The target is the LOC100049121 protein from Anura.

Target sequence: MMCGGTGKQRAADTEVQEICEKVKAEFVQKSGVNSSVFEAVSYKTQVVAGTNYFIKAHIGGNKCAHLRVYKRLPHQQEVLSLDSFLLDKTMEEEIVYF

Starting antibody Fv, with VH and VL each numbered sequentially: VH: QVQLQESGPGLVKPSETLSLTCTVSGFSITRYRWHWVRQAPGKGLEWLGVIQFLGLTFYNTPFTSRLTISVDTSKNQFSLKLSSVTAADTAVYYCARLFFIDGSHWGQGTLVTVSS VL: EIVLTQSPDFQSVTPKEKVTITCRASQSLYPFLHWYQQKPDQSPKLLIKHASTLVSGIPSRFSGSGSGTDFTLTINSLEAEDAATYYCQQSFDDPPTFGQGTKLEIK

This is the structural model for those sequences.
Amino acid sequence: MMCGGTGKQRAADTEVQEICEKVKAEFVQKSGVNSSVFEAVSYKTQVVAGTNYFIKAHIGGNKCAHLRVYKRLPHQQEVLSLDSFLLDKTMEEEIVYF
Amino acid sequence: QVQLQESGPGLVKPSETLSLTCTVSGFSITRYRWHWVRQAPGKGLEWLGVIQFLGLTFYNTPFTSRLTISVDTSKNQFSLKLSSVTAADTAVYYCARLFFIDGSHWGQGTLVTVSS
Amino acid sequence: EIVLTQSPDFQSVTPKEKVTITCRASQSLYPFLHWYQQKPDQSPKLLIKHASTLVSGIPSRFSGSGSGTDFTLTINSLEAEDAATYYCQQSFDDPPTFGQGTKLEIK
């Protein structure tokens, strides 16, 4: 496995949407985004001591946010943290690491 | 297995309040968004509103003055109240989870008739 | 709000023929357009999600296409069980809206 290895871009699935749901409250609080639309579109992963998820989330209209969510290892109960996010992304913009 | 089931009175008098409850089983109502949609006899689908965790709501414009959607997390239910009903509010009422990554889930629908 | 206009409103069709139903949006919203089938006395059933993705368990004779404002549902080799009303729905922005419906009857 590569150090800091990356995954290819994938379409969102139910697991990734559950990750979005678990960090949604923190995202709303920190971003001030009050959109009722919040559906994952695509994501990339990065292997670290755990996994970083870089998620493109549709937040309504022609707007997306990119979320960085850190998922800890199983012996750490896979606790999630919303480490960073980018706003004002379009649907067409590809996920880049940040 | 996510299941949604509408319940409530099938007959409501004009000017009174229509009140329905959707019971969700197999999934926690504290996640995602929970919708109400109705369909008058022989007519198309009309979206009414949505609620998400923390009680945030959004209502379709024609209904903003009459519609209340609420959630009861202890019962895993969400509810609809539509005040000041008329015969035009006669419809089949559906509750739904409109989540398109793995499909959408709808209740079976319940007919509510507004009649004096 | 986003208006969805379906065409036609009604169509009587022969089994095994190809059927095309269109949905025109009042603004660009690809890929957030979905298709439902509704039979009498039943709740809507999702057929196509995100313009062109076939929902698991739906027969492959159903397909969706389109981009921007113009979307199409196609039924290749229509079967008798496909008699129903079809709706498009957008999830691009709140409020979600539906097309007015297209009723298909079998000759």
């Amino acid at each position: 496995m590569m150090c800091g290895g990356t995954g290819k871009q994938r379409a969102a699935d139910t697991e990734v949407q559950e990750i979005c749901e678990k960090v949604k409250a923190e995202f709303v609080q920190k971003s001030g985004v009050n959109s009722s639309v919040f559906e994952a579109v695509s994501y990339k992963t990065q292997v670290v001591a755990g996994t970083n998820y870089f998620i493109k989330a549709h937040i309504g209209g022609n707007k997306c946010a990119h979320l960085r969510v850190y998922k800890r290892l199983p012996h750490q109960q896979e606790v999630l943290s919303l480490d960073s996010f980018l706003l004002d992304k379009t649907m067409e913009e590809e996920i880049v690491y940040f | 297995q996510v299941q949604l089931q509408e319940s409530g009175p099938g007959l409501v008098k004009p000017s009174e309040t229509l009140s329905l409850t959707c019971t969700v089983s197999g999934f926690s109502i504290t996640r995602y968004r929970w919708h109400w949609v109705r369909q008058a006899p022989g007519k198309g689908l009309e979206w009414l509103g949505v609620i998400q965790f923390l009680g945030l709501t959004f209502y379709n414009t024609p209904f903003t003055s009459r519609l209340t959607i609420s959630v009861d997390t202890s019962k895993n239910q969400f509810s609809l109240k539509l005040s000041s009903v008329t015969a035009a509010d006669t419809a089949v009422y559906y509750c739904a989870r409109l989540f398109f990554i793995d499909g959408s889930h709808w209740g079976q629908g319940t007919l509510v008739t507004v009649s004096s | 709000e986003i208006v969805l206009t379906q065409s036609p409103d009604f169509q009587s069709v022969t089994p095994k023929e190809k059927v095309t139903i269109t949905c025109r949006a009042s603004q660009s919203l690809y890929p957030f357009l979905h298709w439902y089938q509704q039979k009498p006395d039943q709740s809507p059933k999702l057929l196509i999600k995100h313009a062109s993705t076939l929902v698991s368990g739906i027969p492959s004779r159903f397909s969706g296409s389109g981009s921007g404002t113009d979307f199409t549902l196609t039924i290749n080799s229509l079967e008798a069980e496909d008699a129903a009303t079809y709706y498009c729905q957008q999830s691009f922005d709140d409020p979600p809206t539906f097309g007015q419906g297209t009723k298909l009857e079998i000759k």

All structures, and all verdicts on whether a change strengthens, weakens or maintains binding, are computed rather than measured.

The first step, VH F99I, scores below the starting design, which remains the template for further substitutions. The CDR-H3 phenylalanine rests against Q17 in a target helix. Isoleucine keeps that contact and adds one with target E39, so the contacts alone do not explain the decline.

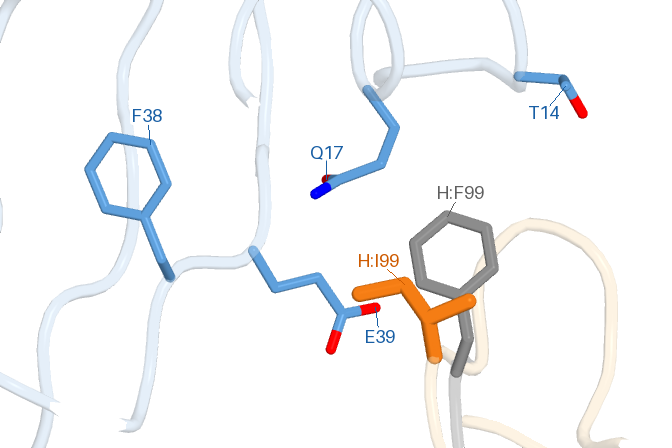
VH F99I beside target T14, Q17, F38 and E39, with the old side chain gray, the new one orange and target residues blue. Only one of the repeated predictions is pictured each time, with dashes for its possible hydrogen bonds; the discussion ignores those that don't recur across predictions.

Leucine at the same position, VH F99L, scores far below the template. The complex can no longer be modelled reliably, leaving the fate of the contact with target Q17 unknown. Together, the two substitutions suggest that branched aliphatic side chains suit this site poorly.

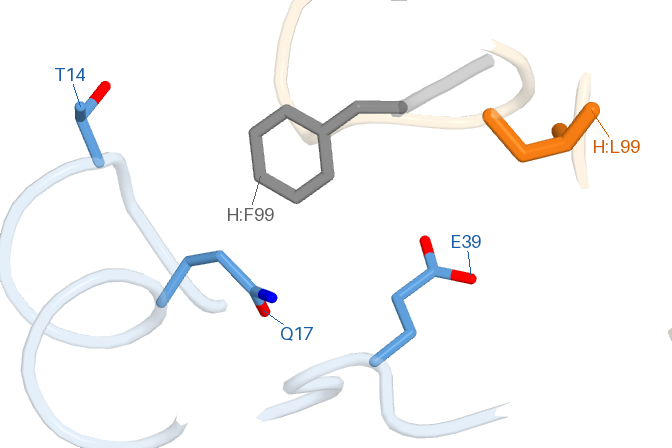
VH F99L with target T14, Q17 and E39.

With VH R33Y in CDR-H1, the design falls far below the template. Arginine lies against target S36 and donates a hydrogen bond to its backbone, whereas the tyrosine variant has no dependable placement. A rigid ring may fit badly where a flexible chain can adapt to the target loop.

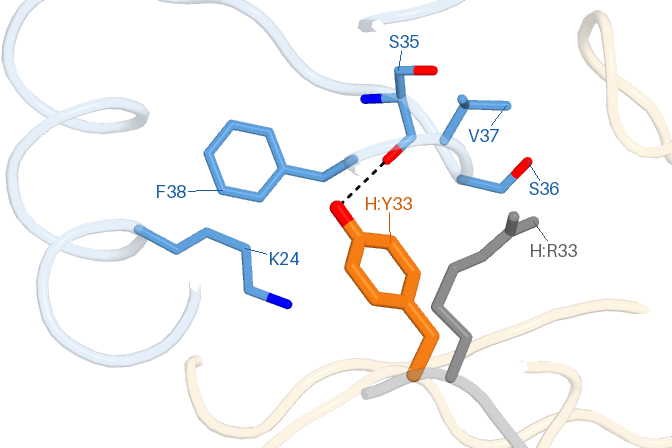
VH R33Y near target K24 and S35 through F38.

The neighboring substitution VH Y32H also scores far below the template. Tyrosine spans Q17, E18 and E21 on the target helix, hydrogen bonding to E18 and, through its own backbone, to E21. No trustworthy arrangement emerges with histidine, whose smaller ring perhaps covers too little of this surface.

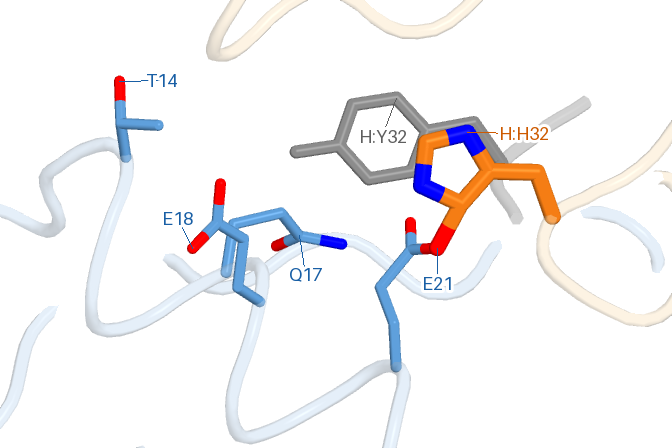
VH Y32H with target T14, Q17, E18 and E21.

VH D102Y, in CDR-H3, scores below the template. Aspartate only grazes target T14, while tyrosine lies against T14 and Q17 and hydrogen bonds to E18. VH F99 also gains contact with target E39, but VH Y32 loses its packing against target E18. The new ring may therefore make its contacts at a neighbor's expense.

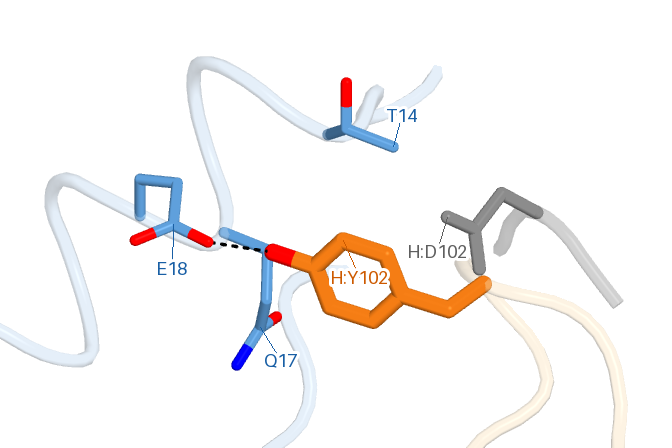
VH D102Y beside target T14, Q17 and E18.

In CDR-L1, VL F32I scores about level with the template and is not retained. Phenylalanine touches target H58 and M91, and isoleucine reaches only H58. Nearby VL Y30 takes up contact with target M91 and forms hydrogen bonds to target N62 and E92, which plausibly offsets the loss.

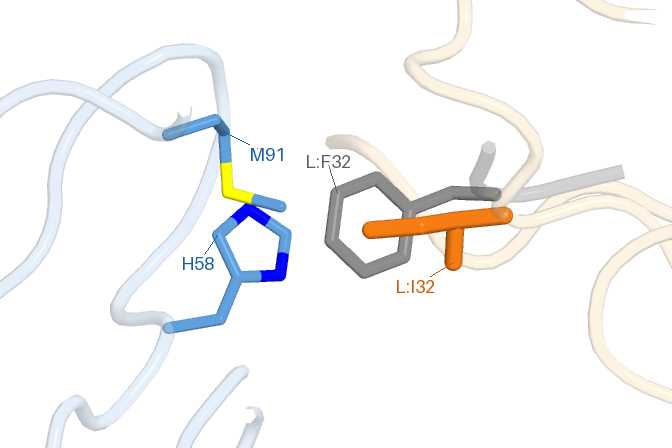
VL F32I with target H58 and M91.

VL D93Y, in CDR-L3, leaves the score essentially unchanged, and the template stands. Both side chains lie against target G61, and VL F92 gains some packing against target H58. Neither the negative charge nor the ring appears decisive in this setting.

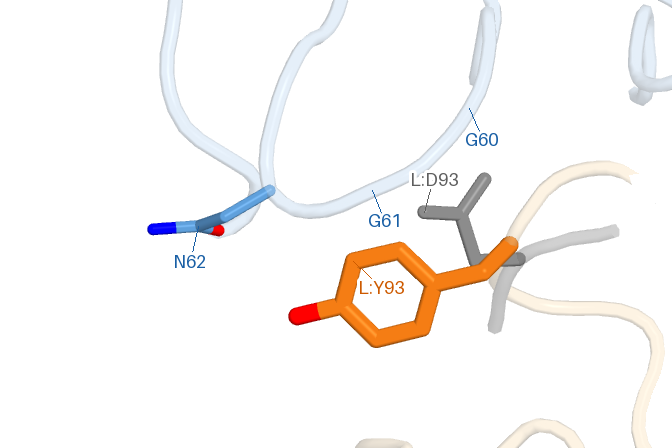
VL D93Y beside target G60, G61 and N62.

The next step combines VH R31Y, VH R33S and VL D94E, and scores above the template. At VH 31, a salt bridge to target E18 is given up, while packing extends from target E21 to include K22. A flat ring can rest on the hydrocarbon portions of such charged side chains. VH S33 preserves arginine's hydrogen bond to the target S36 backbone, though not its packing. VL E94, a methylene longer than aspartate, keeps the hydrogen bond to target S36, adds another to its backbone and settles against it.

Elsewhere, VH Q52 gains a hydrogen bond to the target S35 backbone, and VH Y32 stops packing against target E18. Broader coverage of the helix and fuller hydrogen bonding to the loop are both plausible causes, but no single substitution can be credited. All three pass into the new template.

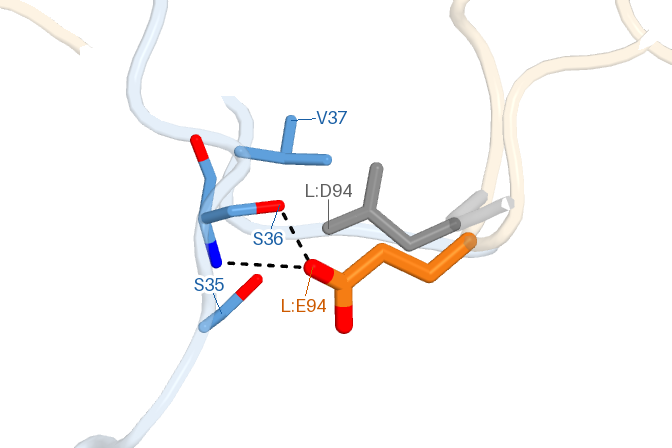
VL D94E with target S35, S36 and V37.

Against this template, VH Y31V scores lower. Valine retains contact with target E21 but falls short of K22. Because this is the only substitution, it supports the idea that tyrosine's reach along the helix is useful.

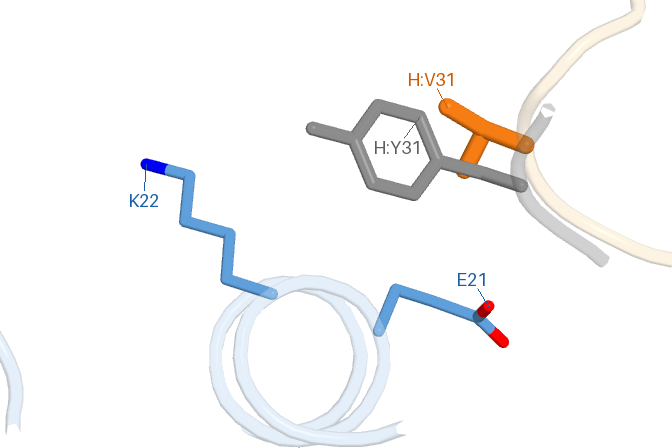
VH Y31V beside target E21 and K22.

Together, VH Y32D, F99Y and D102G score far below the template. At VH 32, packing against target Q17 and E21 and the backbone hydrogen bond give way to a carboxylate close to that of E21. VH Y99 still meets target Q17, and VH G102 merely brushes target T14, as aspartate does. Charge repulsion and the lost ring are the likeliest explanation, although the step does not separate the three substitutions.

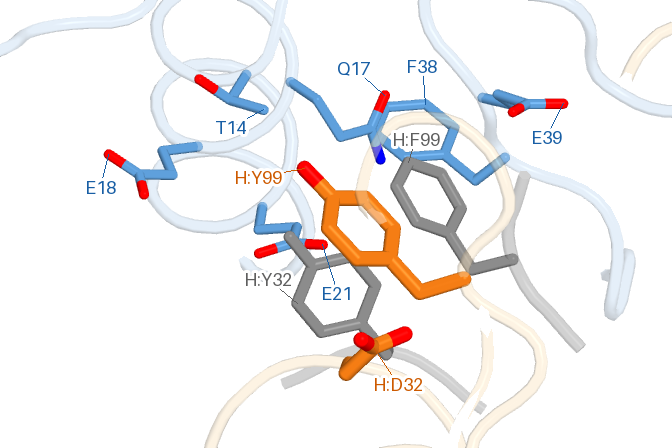
VH Y32D and F99Y with target T14, Q17, E18, E21, F38 and E39.

Combining VH Y31S, VH V50A and VL F92I likewise puts the design far below the template. VH S31 misses target K22, and VH A50 in CDR-H2 loses a faint contact with target S36. VL I92 keeps its backbone hydrogen bonds to target H58 and G61 but no longer covers N62. VH I101 also parts from target Q17. Each new side chain is smaller, and the scattered losses of packing may add up.

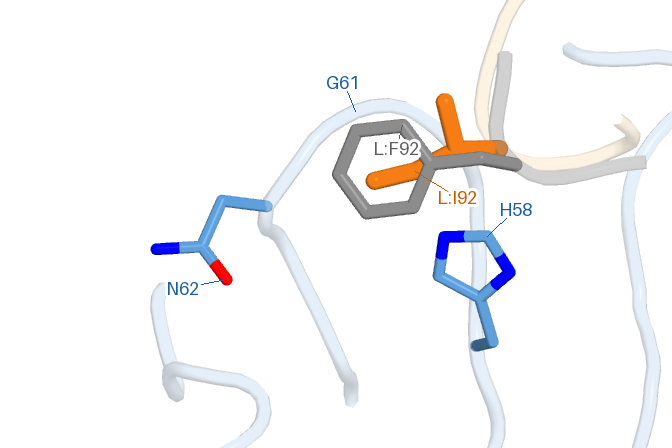
VL F92I beside target H58, G61 and N62.

A step made of VL H50R, F92T and D93Q scores below the template. In CDR-L2, arginine turns a hydrogen bond with target E39 into a salt bridge and also bonds to the target A40 backbone. The backbones of VH F100 and I101 gain hydrogen bonds to target E39 as well. CDR-L3, however, loosens. VL T92 loses target N62, VL E94 stops packing against target S36, and VL Q93 only skims target G61, which the template's aspartate both touches and hydrogen bonds. These losses may outweigh the new polar contacts, and the arginine's own effect remains unknown.

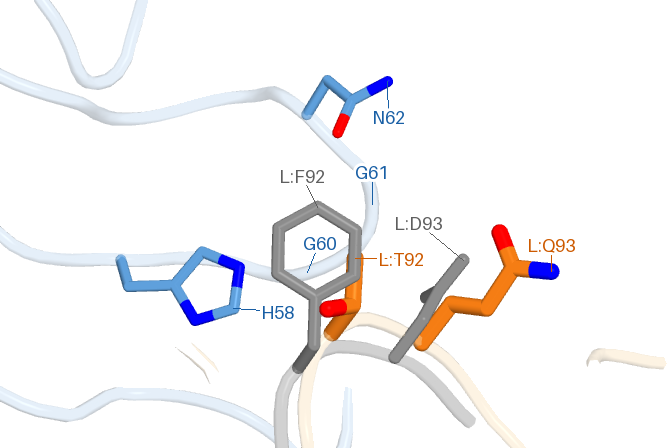
VL F92T and D93Q with target H58, G60, G61 and N62.

On its own, VL F92E scores far below the template. Glutamate preserves the main-chain pairing with target G61 and hydrogen bonds to the target N62 backbone. It forfeits the bond to target H58 and the packing over G61 and N62. This target loop seems to prefer a broad nonpolar face to a charged group that is costly to remove from water.

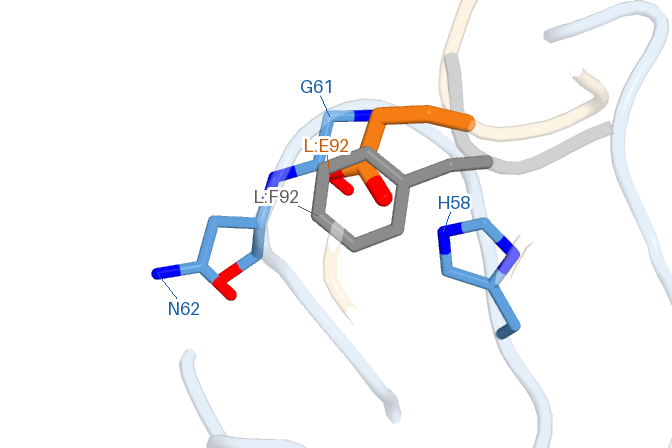
VL F92E near target H58, G61 and N62.

When VH F100Y, VL F32N and VL F92S are made together, the score drops far below the template's. VH F100 has only a glancing contact with target E39, whereas the two VL phenylalanines between them cover target H58, M91, G61 and N62. The variant yields no reliable model of the complex. Removal of both VL rings is a reasonable suspect, though the added VH hydroxyl cannot be excluded.

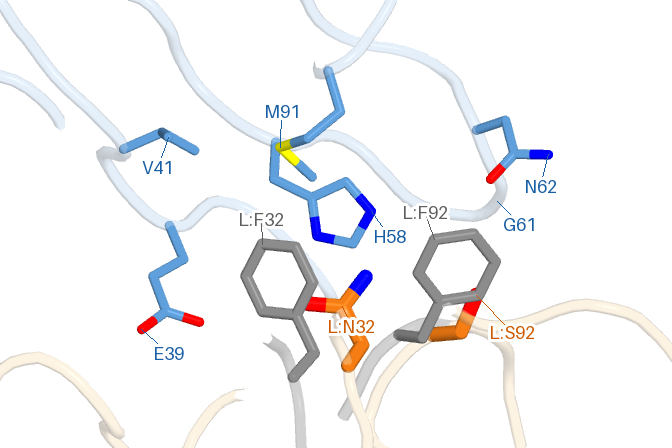
VL F92S and F32N with target E39, V41, H58, G61, N62 and M91.

VH F99Q scores above the template and is carried forward. Glutamine rests against target Q17 just as phenylalanine does. VH S33 gains a hydrogen bond to target K24, while VH I101 loses packing against target A40 and VL E94 against target S36. These shifts do not clearly account for the gain. A flexible, neutral amide may suit the polar surroundings better than phenylalanine, isoleucine or leucine, although the aliphatic pair is tested only in the starting design.

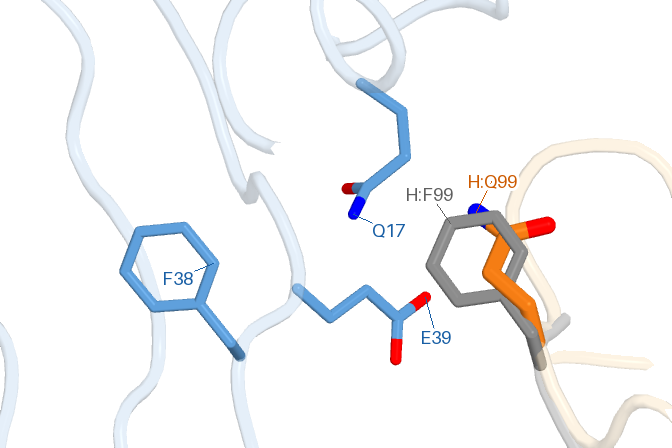
VH F99Q beside target Q17, F38 and E39.

The best design thus carries VH R31Y, R33S and F99Q with VL D94E. It scores far above the start, and its interface is predicted with confidence.

Final sequence: VH: QVQLQESGPGLVKPSETLSLTCTVSGFSITYYSWHWVRQAPGKGLEWLGVIQFLGLTFYNTPFTSRLTISVDTSKNQFSLKLSSVTAADTAVYYCARLQFIDGSHWGQGTLVTVSS VL: EIVLTQSPDFQSVTPKEKVTITCRASQSLYPFLHWYQQKPDQSPKLLIKHASTLVSGIPSRFSGSGSGTDFTLTINSLEAEDAATYYCQQSFDEPPTFGQGTKLEIK

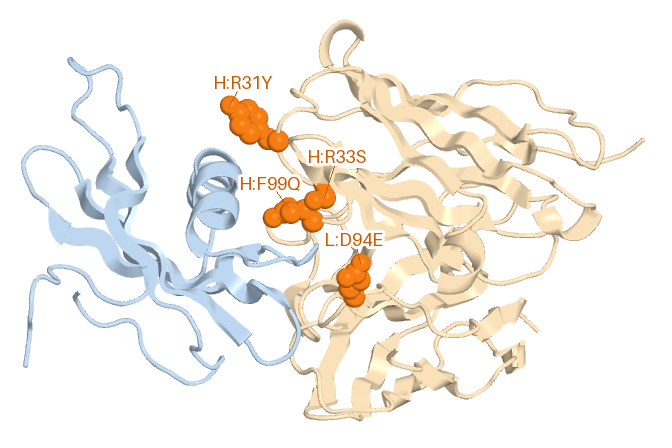
The whole final complex, with the target pale blue, the binder pale orange and side chains that differ from the start as orange spheres.

On the target helix, the predictions favor aromatic coverage: VH Y31 over target E21 and K22, VH Y32 over Q17 and E21, and VH F53, never varied here, over A25. Beside these rings, glutamine is the preferred residue tried at VH 99, while VH I101 provides nonpolar packing across target A12, D13, Q17 and E39. Around target K24 and the N34 to S36 loop, the favored design places polar VH S33 and Q52 alongside the ring of VH F58, with glutamate at VL 94 supported only as part of a combination.

On the VL side, the predictions favor phenylalanine at VL 92, its backbone bonded to target H58 and G61 and its ring covering G61 and N62. VL H50 supplies a hydrogen bond to target E39. VL 32 and 93 appear more permissive, accepting isoleucine and tyrosine respectively in the starting design.

For predicted binding, the choices to avoid are small side chains at VH 31, histidine or an acid at VH 32, tyrosine at VH 33 or 102, branched aliphatics at VH 99 and loss of the ring at VL 92. A new hydrogen bond or salt bridge is no assurance of a better score when established packing is lost along with it.